The site on this bacterial ATPase AAA-type core domain-containing protein posed a problem of mixed chemistry. Its largely helical surface set nonpolar side chains, which favor burial, beside charged groups, which give up their water only at a cost. A binder had to accommodate both.

Target sequence: METQIKDSLITLLDAIKASNGTVVVDEMEKLDKFLDEGRTTLHPQLVHFLEKRSYAKAVMFLGGESDIPVGICGGRAGRPAGN

Starting binder, a 126-residue nanobody (VHH): QVQLVESGGGLVQPGGSLRLSCVASGFTLESDPAVFIGWFRQAPGKEREGLSRILNILGTVTSYSDSVKGRFTISRDNAKNTVYLQMNSLKPEDTAVYYCARSLSAIFRAERYDYWGQGTQVTVSS

The two are predicted to dock like this:
Amino acid sequence: METQIKDSLITLLDAIKASNGTVVVDEMEKLDKFLDEGRTTLHPQLVHFLEKRSYAKAVMFLGGESDIPVGICGGRAGRPAGN
Amino acid sequence: QVQLVESGGGLVQPGGSLRLSCVASGFTLESDPAVFIGWFRQAPGKEREGLSRILNILGTVTSYSDSVKGRFTISRDNAKNTVYLQMNSLKPEDTAVYYCARSLSAIFRAERYDYWGQGTQVTVSS
């Protein structure tokens, strides 16, 4: 299940960058179904990221950041480390 | 403080058209890329039925219920923070209270929606 979730997350993030709305919605629906099926068996941190729709963090959790397209979005409150 | 307000309901003859509006406040349609806005309806003595929904980030329309497919169109206007339901070729069986709702879930079921409008009545009568 985690491999399928990672593949779906990568496809989703790529589709967002490509403005491919049909694929975005299809992958979001798959991820919500995986969450429903795996809530008690998946790693709690992954469940948390999926519930919060923190998709970039979920990818990083599952395999690191190597294939995350374009800069990690930390939200509006997030900012680069350092000052 | 999220609010959704429907308008545009009323009485219309069979074969007629109406456009419903859903004005959002407390969030913007582009503020969270993963928010779904959906239209639902509830006829007397029936369960609430999901009609269609739109993903706010791209304006992507997904799912039309078989009962309205080809007749109803969901759309949005980001400048007005508003989602629309264009209803064409109306039938007496379309008579219901129509609701606008918001969800973070991509699963199109009423129990997944967390903010609801007050509803607007649509009556299709010959």
């Amino acid at each position: 299940m985690e491999t399928q979730i990672k593949d779906s997350l990568i496809t989703l993030l790529d589709a967002i960058k490509a403005s491919n709305g049909t694929v975005v919605v299809d992958e979001m629906e798959k991820l919500d179904k995986f969450l429903d099926e795996g809530r008690t068996t998946l790693h709690p941190q992954l469940v948390h990221f999926l519930e919060k729709r923190s998709y970039a963090k979920a990818v990083m959790f599952l395999g690191g950041e190597s294939d995350i397209p374009v800069g990690i979005c930390g939200g509006r409150a997030g900012r680069p480390a350092g000052n | 403080q999220v609010q959704l307000v429907e308008s545009g309901g009323g009485l219309v003859q069979p074969g007629g058209s109406l456009r419903l509006s859903c004005v959002a406040s407390g969030f913007t349609l582009e503020s969270d890329p993963a928010v779904f806005i959906g239209w639902f309806r509830q006829a007397p003595g029936k369960e609430r039925e999901g009609l269609s929904r739109i993903l706010n980030i791209l304006g992507t329309v997904t799912s039309y219920s078989d009962s309205v497919k080809g007749r109803f169109t969901i759309s949005r206007d980001n400048a007005k923070n508003t989602v629309y339901l264009q209803m064409n070729s109306l039938k007496p069986e379309d008579t219901a209270v129509y609701y606008c709702a918001r969800s973070l879930s991509a699963i199109f079921r009423a129990e997944r929606y967390d903010y609801w409008g007050q509803g607007t009545q649509v009556t299709v009568s010959s």

All structures and binding outcomes described here were computed rather than measured. Residues are numbered sequentially along each chain, not by an antibody scheme.

In the starting model, the binder's CDR1 and CDR2 loops covered target G21, V24, V25 and M28, while CDR3 met M28, E29, D32, D36 and R53. Both chains had an arginine at position 53. Each design was built on and compared with the baseline, the best design up to that point.

## Design 1: R53V

Binder R53, in CDR2, only grazed target V25 and E29. Grafting R53V onto the baseline was predicted to loosen its grip, and no reliable pose emerged. The positive charge may have been useful near acidic E29 even without close contact.

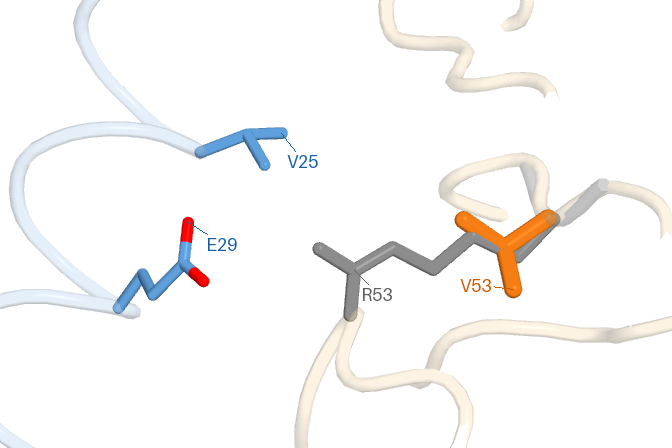
R53V overlaid on the earlier pose near target V25 and E29, with the old side chain gray, the new one orange and target residues blue. Here and below, any dashes link polar atoms that lie close in one sampled model; the text counts only contacts that most of the models share.

## Design 2: T62S and R112G

Binder T62 in CDR2 rested on target V25, and R112 in CDR3 formed a salt bridge with target D36. With T62S and R112G installed, the nanobody was expected to be an inferior binder. Its placement was uncertain. Serine lacks a methyl group and glycine cannot form the ion pair, so either loss could have been responsible.

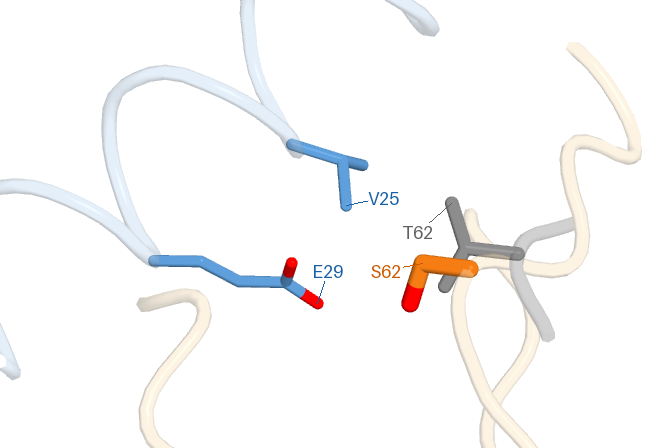
T62S, with target V25 and E29.

## Design 3: F36H

Binder F36, in CDR1, lay against target V25 and M28. The F36H variant was modelled as about equally able to bind, and was not carried forward. Histidine hydrogen-bonded to target R53 and the pose shifted: binder I57, L58 and V61 gained contact with M28, I16 and G21 respectively, while T60 left G21 and T62 left V25. Gains and losses apparently balanced.

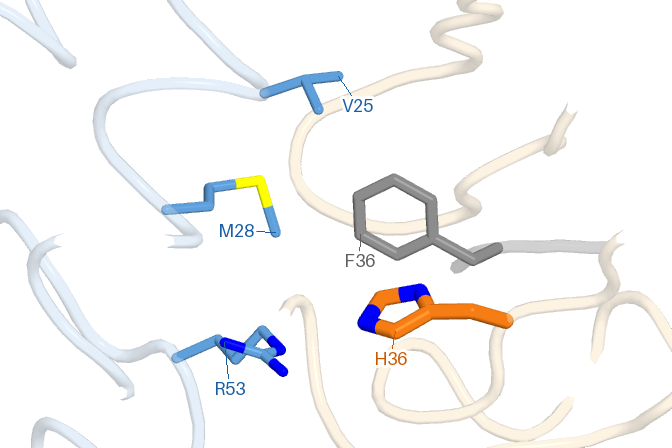
F36H, with target V25, M28 and R53.

## Design 4: S105D

Binder S105, in CDR3, hydrogen-bonded to target D32. The computed effect of S105D was reduced engagement relative to the baseline. No dependable structure was obtained, but exchanging a hydroxyl for a carboxylate beside D32 plausibly turned attraction into repulsion.

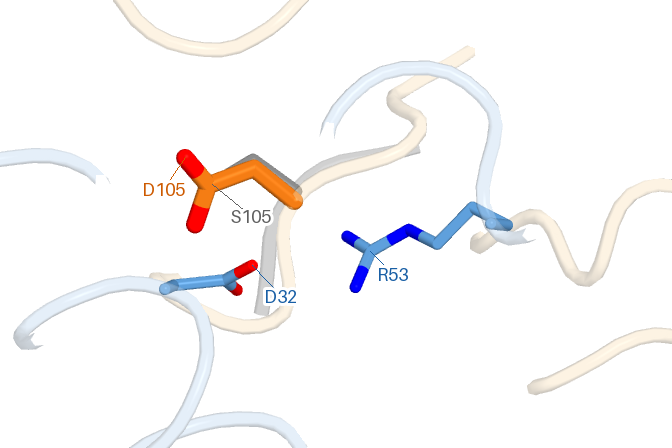
S105D, with target D32 and R53.

## Design 5: R53G

R53G removed the binder side chain that brushed target V25 and E29. The replacement weakened the predicted hold and left the pose unresolved. Since valine and glycine both fell short, their shared loss of arginine's charge and reach seemed the likeliest cause.

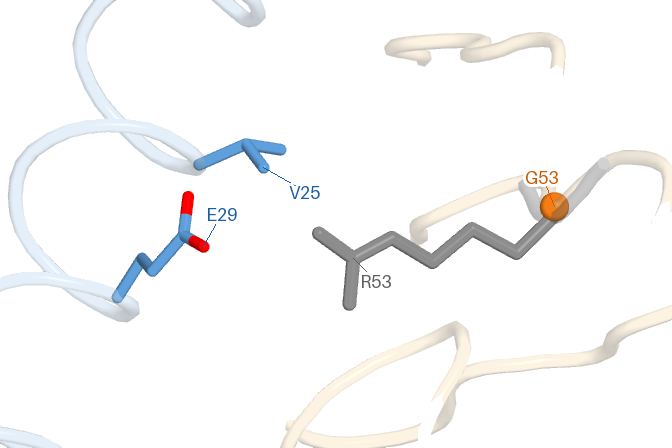
R53G overlaid on the earlier pose, with target V25 and E29.

## Design 6: L55F and I107V

Binder L55 in CDR2 touched target V25 and M28, and I107 in CDR3 leaned on target D32. With L55F and I107V in place, a poorer binder was predicted. It could not be positioned reliably. The aromatic ring may have crowded the helix, or the shorter valine may have lost packing; the two effects were not separated.

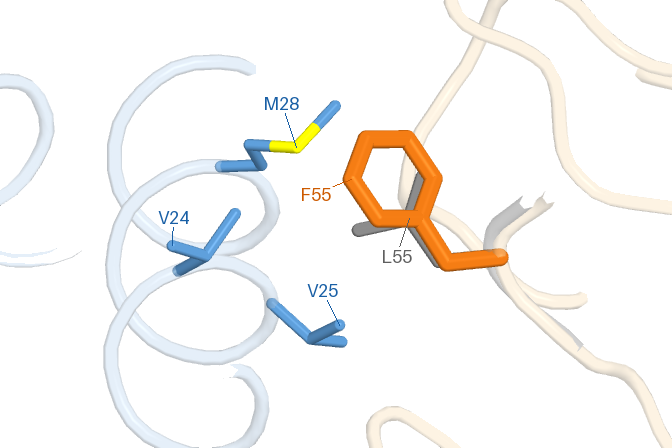
L55F overlaid on the earlier pose, with target V24, V25 and M28.

## Design 7: I57F

Binder I57, in CDR2, made only glancing contact with target I16. The I57F variant was predicted to be far better able to bind, and became the baseline.

The ring lay against target I16, V24, M28 and Y55, and the pose shifted. Binder L58 reached I16, V61 reached G21 and S63 reached V25, while F36 and T62 left V25 and T60 left G21. Burial of more nonpolar surface probably contributed, since a partly similar rearrangement without this ring had brought no gain in design 3.

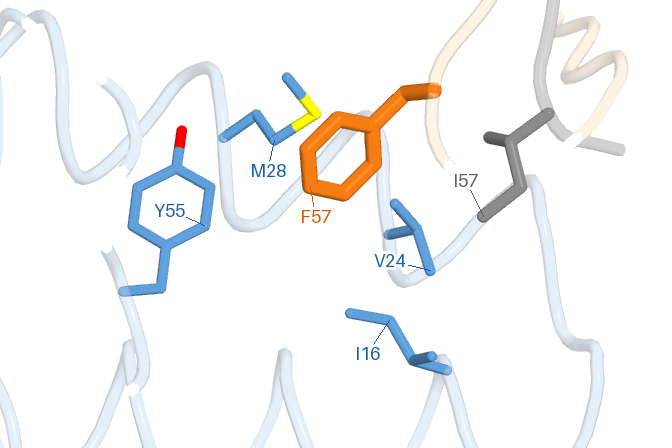
I57F, with target I16, V24, M28 and Y55.

## Design 8: L55V and R112K

Binder L55 now rested on target M28, and R112 still paired with target D36. Adding L55V and R112K improved the modelled grip, and both were carried forward.

V55 contacted target V25 instead of M28, and K112 preserved the salt bridge. Packing was lost between binder F57 and target Y55, S63 and V25, and A106 and D32. These contacts did not readily explain the gain, and neither replacement could be credited alone.

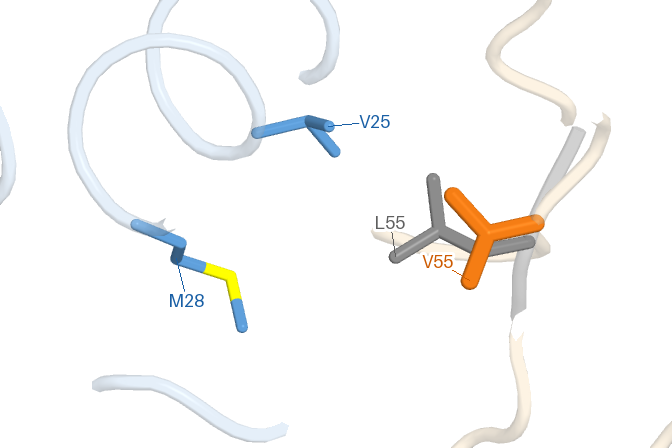
L55V, with target V25 and M28.

## Design 9: F57I

In this baseline, binder F57 sat on target V25 and M28. With F57I restoring the starting residue, the nanobody was expected to be a superior binder, and it became the baseline.

Isoleucine kept those contacts and added target V24, a much fuller role than it had played at the start. The preferred side chain here apparently depended on its surroundings, perhaps on the shifted pose or the smaller neighbor at binder position 55.

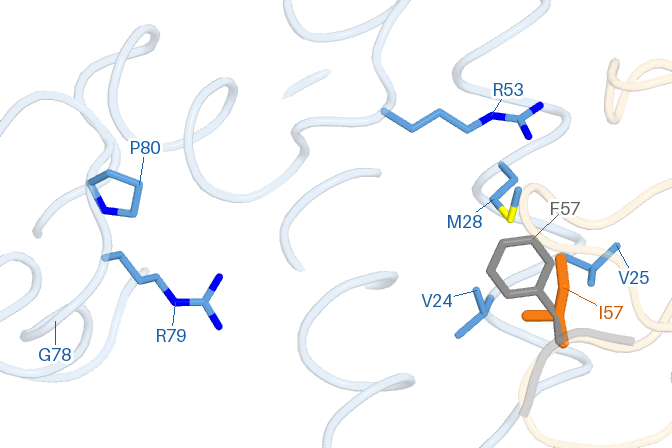
F57I, with target residues including V24, V25, M28 and R53.

## Design 10: A106Y

Binder A106, in CDR3, nestled against target M28 and E29 while its backbone hydrogen-bonded to D32. The A106Y variant was computed to be less able to bind. Tyrosine touched target V25, M28, E29 and R53, and binder F36 regained V25. However, the backbone bond to D32 disappeared, as did that from binder L104 to target R53, and binder I57 left M28. The ring probably held CDR3 away from its polar partners.

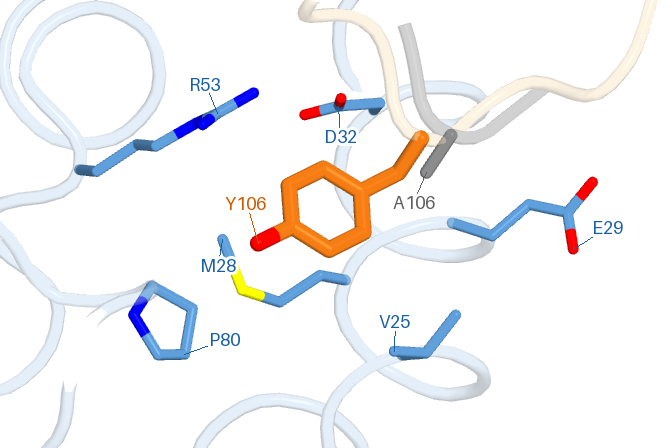
A106Y, with target V25, M28, E29, D32, R53 and P80.

## Design 11: V61P

Binder V61, in CDR2, fitted against target G21, T22 and V25. Introducing V61P was predicted to loosen the grip greatly. Proline only skimmed T22, and binder I57 lost V24, V25 and M28, although F36 picked up M28 and L58 picked up V24. Proline's constrained backbone may have displaced the neighboring loop.

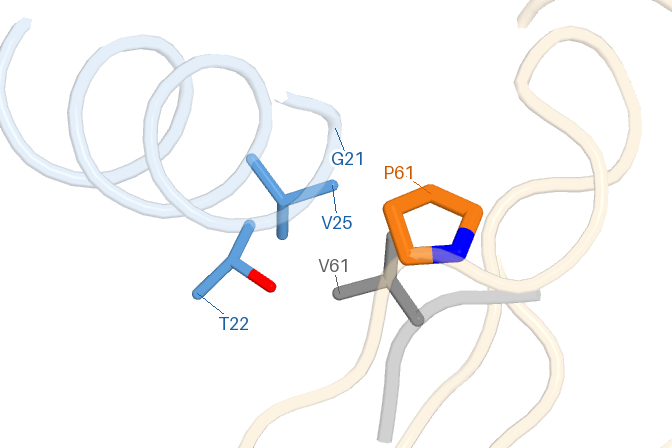
V61P, with target G21, T22 and V25.

## Design 12: V61L

V61L lengthened the binder side chain that met target G21, T22 and V25. With leucine installed, the modelled binder was far inferior. L61 touched G21, V24 and V25 but not T22. Binder I57 lost V24 and V25, and L58 lost S19, while F36 gained M28. Leucine, which branches farther from the backbone than valine, seemed to intrude on the surface I57 had used.

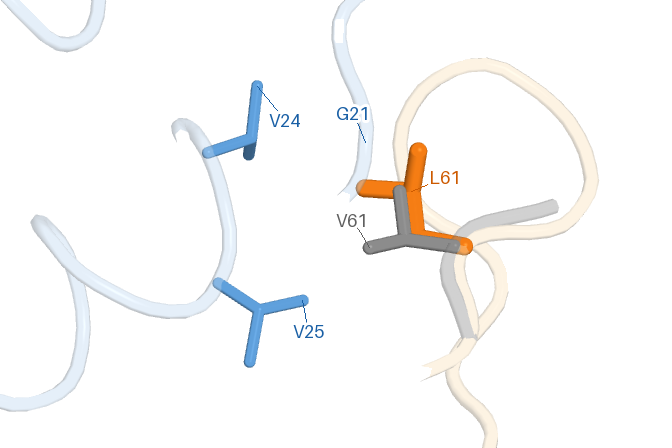
V61L, with the old binder overlaid on the new pose beside target G21, V24 and V25.

## Design 13: V61M and A106Q

Binder V61 covered target G21, T22 and V25, while A106 engaged M28, E29 and D32. The variant carrying V61M and A106Q was predicted to be much less able to bind, and had no trustworthy pose. Both side chains grew longer at close contacts, so either might have caused crowding.

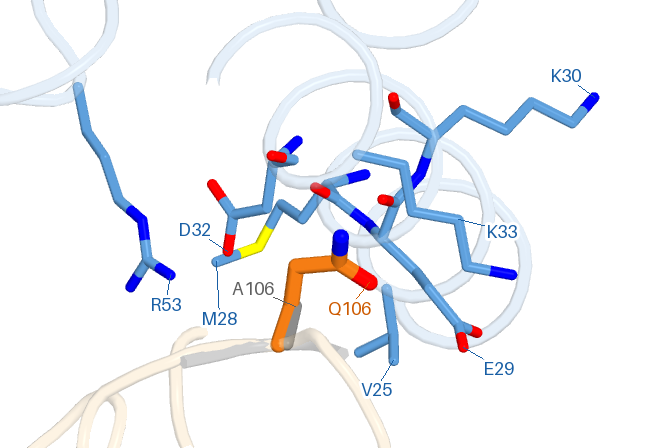
A106Q overlaid on the earlier pose, with target residues including M28, E29, D32 and K33.

## Design 14: A106H

A106H put an imidazole where the binder's alanine had met target M28 and E29 and bonded through its backbone to D32. Computed engagement fell sharply relative to the baseline. The binding geometry remained unsettled, but poor accommodation of a larger residue would agree with the tyrosine result.

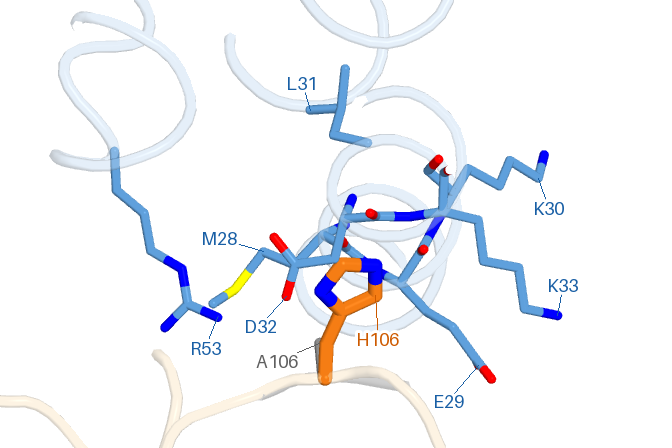
A106H overlaid on the earlier pose, with target residues including M28, E29, D32 and R53.

## Design 15: A106V

A106V added two methyl groups to the same binder residue, beside target M28, E29 and D32. It greatly weakened the predicted hold. Valine touched these residues but lacked the backbone hydrogen bond to D32, and binder I107 lost target K33. Even modest enlargement appeared to prevent close approach, though size alone could not explain why valine fared worse than tyrosine.

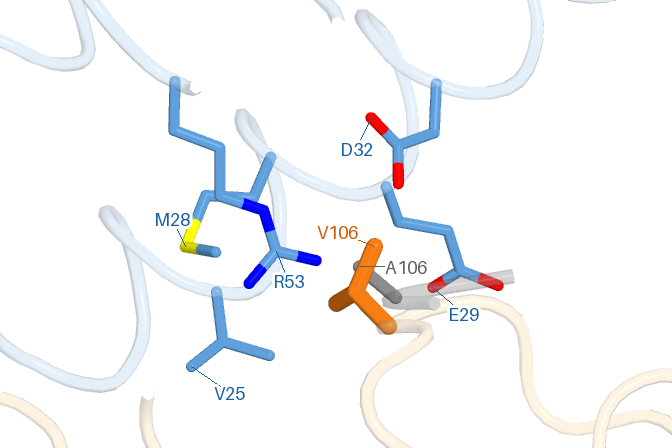
A106V, with target V25, M28, E29, D32 and R53.

## Design 16: S105H

Binder S105 by now made only marginal contact with target D32 and R53. With S105H in place, a far poorer binder was expected. Histidine made the same faint contacts, which left the loss unexplained. Taken with S105D, the result suggested that this part of CDR3 preferred a small, neutral residue.

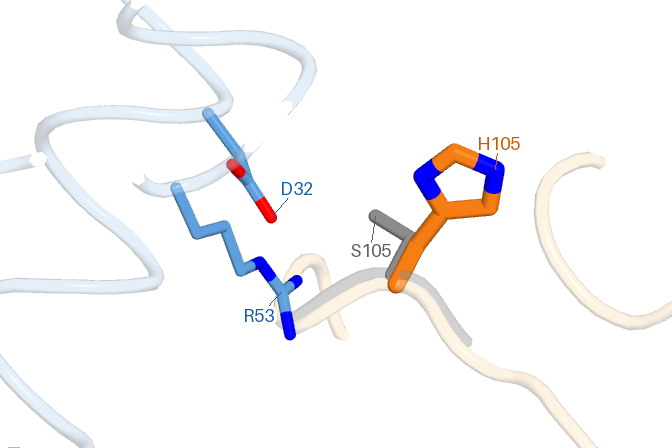
S105H, with target D32 and R53.

## Design 17: V61Y

V61Y placed a phenol where the binder's valine had touched target G21, T22 and V25. The variant was modelled as less able to bind. Tyrosine kept T22 and V25, lost G21 and hydrogen-bonded to target D26, while binder F36 gained V25. The new bond may have partly offset a poorer fit, making tyrosine less costly than the smaller leucine.

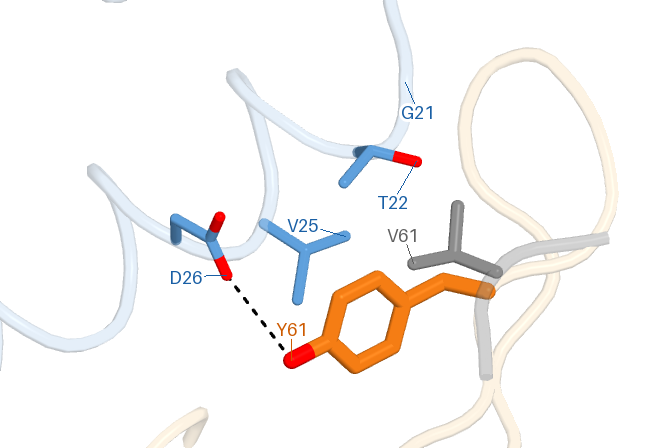
V61Y, with target G21, T22, V25 and D26.

## Design 18: V61T

V61T exchanged a methyl for a hydroxyl in the binder side chain lying on target G21, T22 and V25. Predicted engagement was comparable to that of the baseline, which was retained. Threonine kept G21 and V25 but not T22. It shares valine's size and β-branching, so shape seemed to matter more here than strict hydrophobicity.

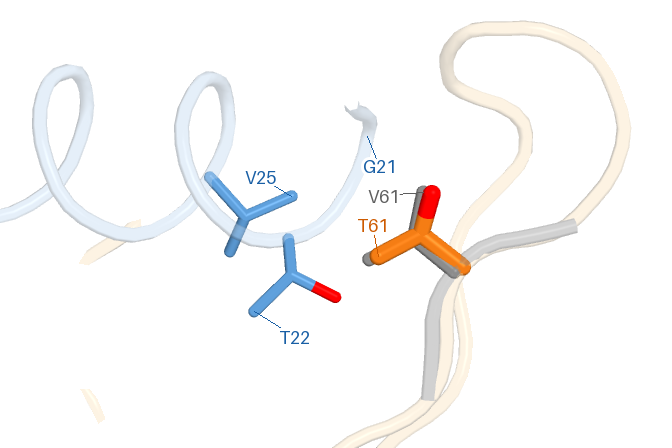
V61T, with the old binder overlaid on the new pose beside target G21, T22 and V25.

## Design 19: R53Y and V61S

In the baseline, binder R53 formed a salt bridge with target E29, and V61 rested on target G21, T22 and V25. Grafting on R53Y and V61S was predicted to loosen the grip severely, and no convincing pose resulted. Tyrosine removed the charge and serine the branch, and either or both could have accounted for the loss.

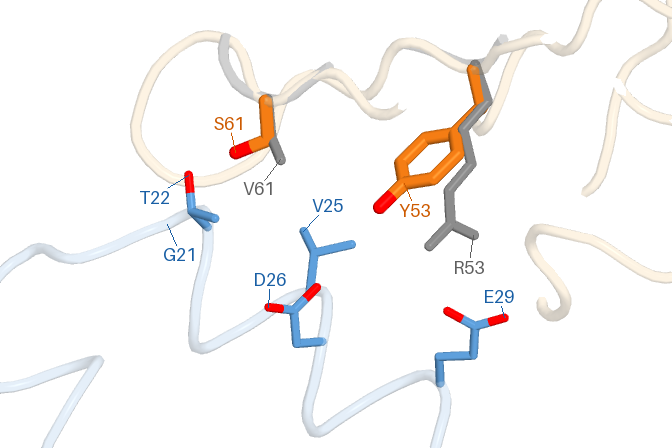
V61S and R53Y overlaid on the earlier pose, with target G21, T22, V25, D26 and E29.

## What the site asked of a binder

Design 9 was the best overall, with a confidently modelled interface and far better predicted binding than the start. Because position 57 had returned to isoleucine, it differed from the start only by L55V and R112K.

Final sequence: QVQLVESGGGLVQPGGSLRLSCVASGFTLESDPAVFIGWFRQAPGKEREGLSRIVNILGTVTSYSDSVKGRFTISRDNAKNTVYLQMNSLKPEDTAVYYCARSLSAIFRAEKYDYWGQGTQVTVSS

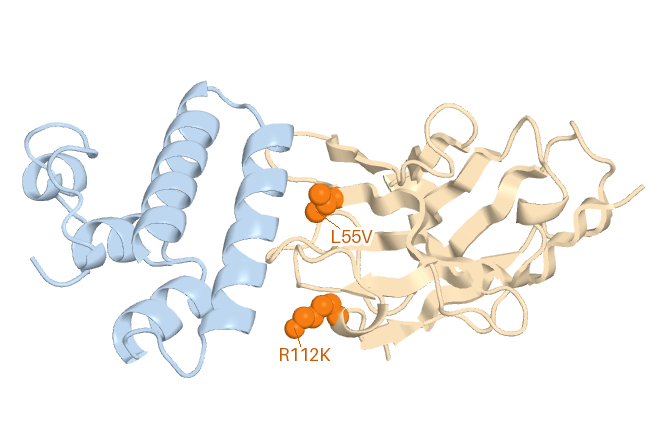
The whole final complex, with the target pale blue, the binder pale orange and the side chains changed by L55V and R112K as orange spheres.

On the nonpolar part of the site, the predictions favored aliphatic CDR2 residues: I57 on target V24, V25 and M28, L58 on I16, S19 and G21, and V61 on G21, T22 and V25. Position 61 did best with a compact β-branched residue, valine or threonine. At position 57, phenylalanine was preferred in the starting background, but isoleucine once V55 and K112 were present.

On the charged part, they favored cations opposite the acids, with binder R53 at target E29 and K112 at target D36. CDR3 lay close enough for the backbones of L104, A106 and F108 to hydrogen-bond to target R53, D32 and E29 respectively, while I107 covered D32 and K33. Small residues, serine at 105 and alanine at 106, suited this arrangement.

The predictions argued against removing the binder's arginine at 53, enlarging 105 or 106, placing an acid beside target D32, or putting proline or a longer side chain at 61. Extra side-chain contact was a poor trade when it cost CDR3 its backbone hydrogen bonds or displaced I57.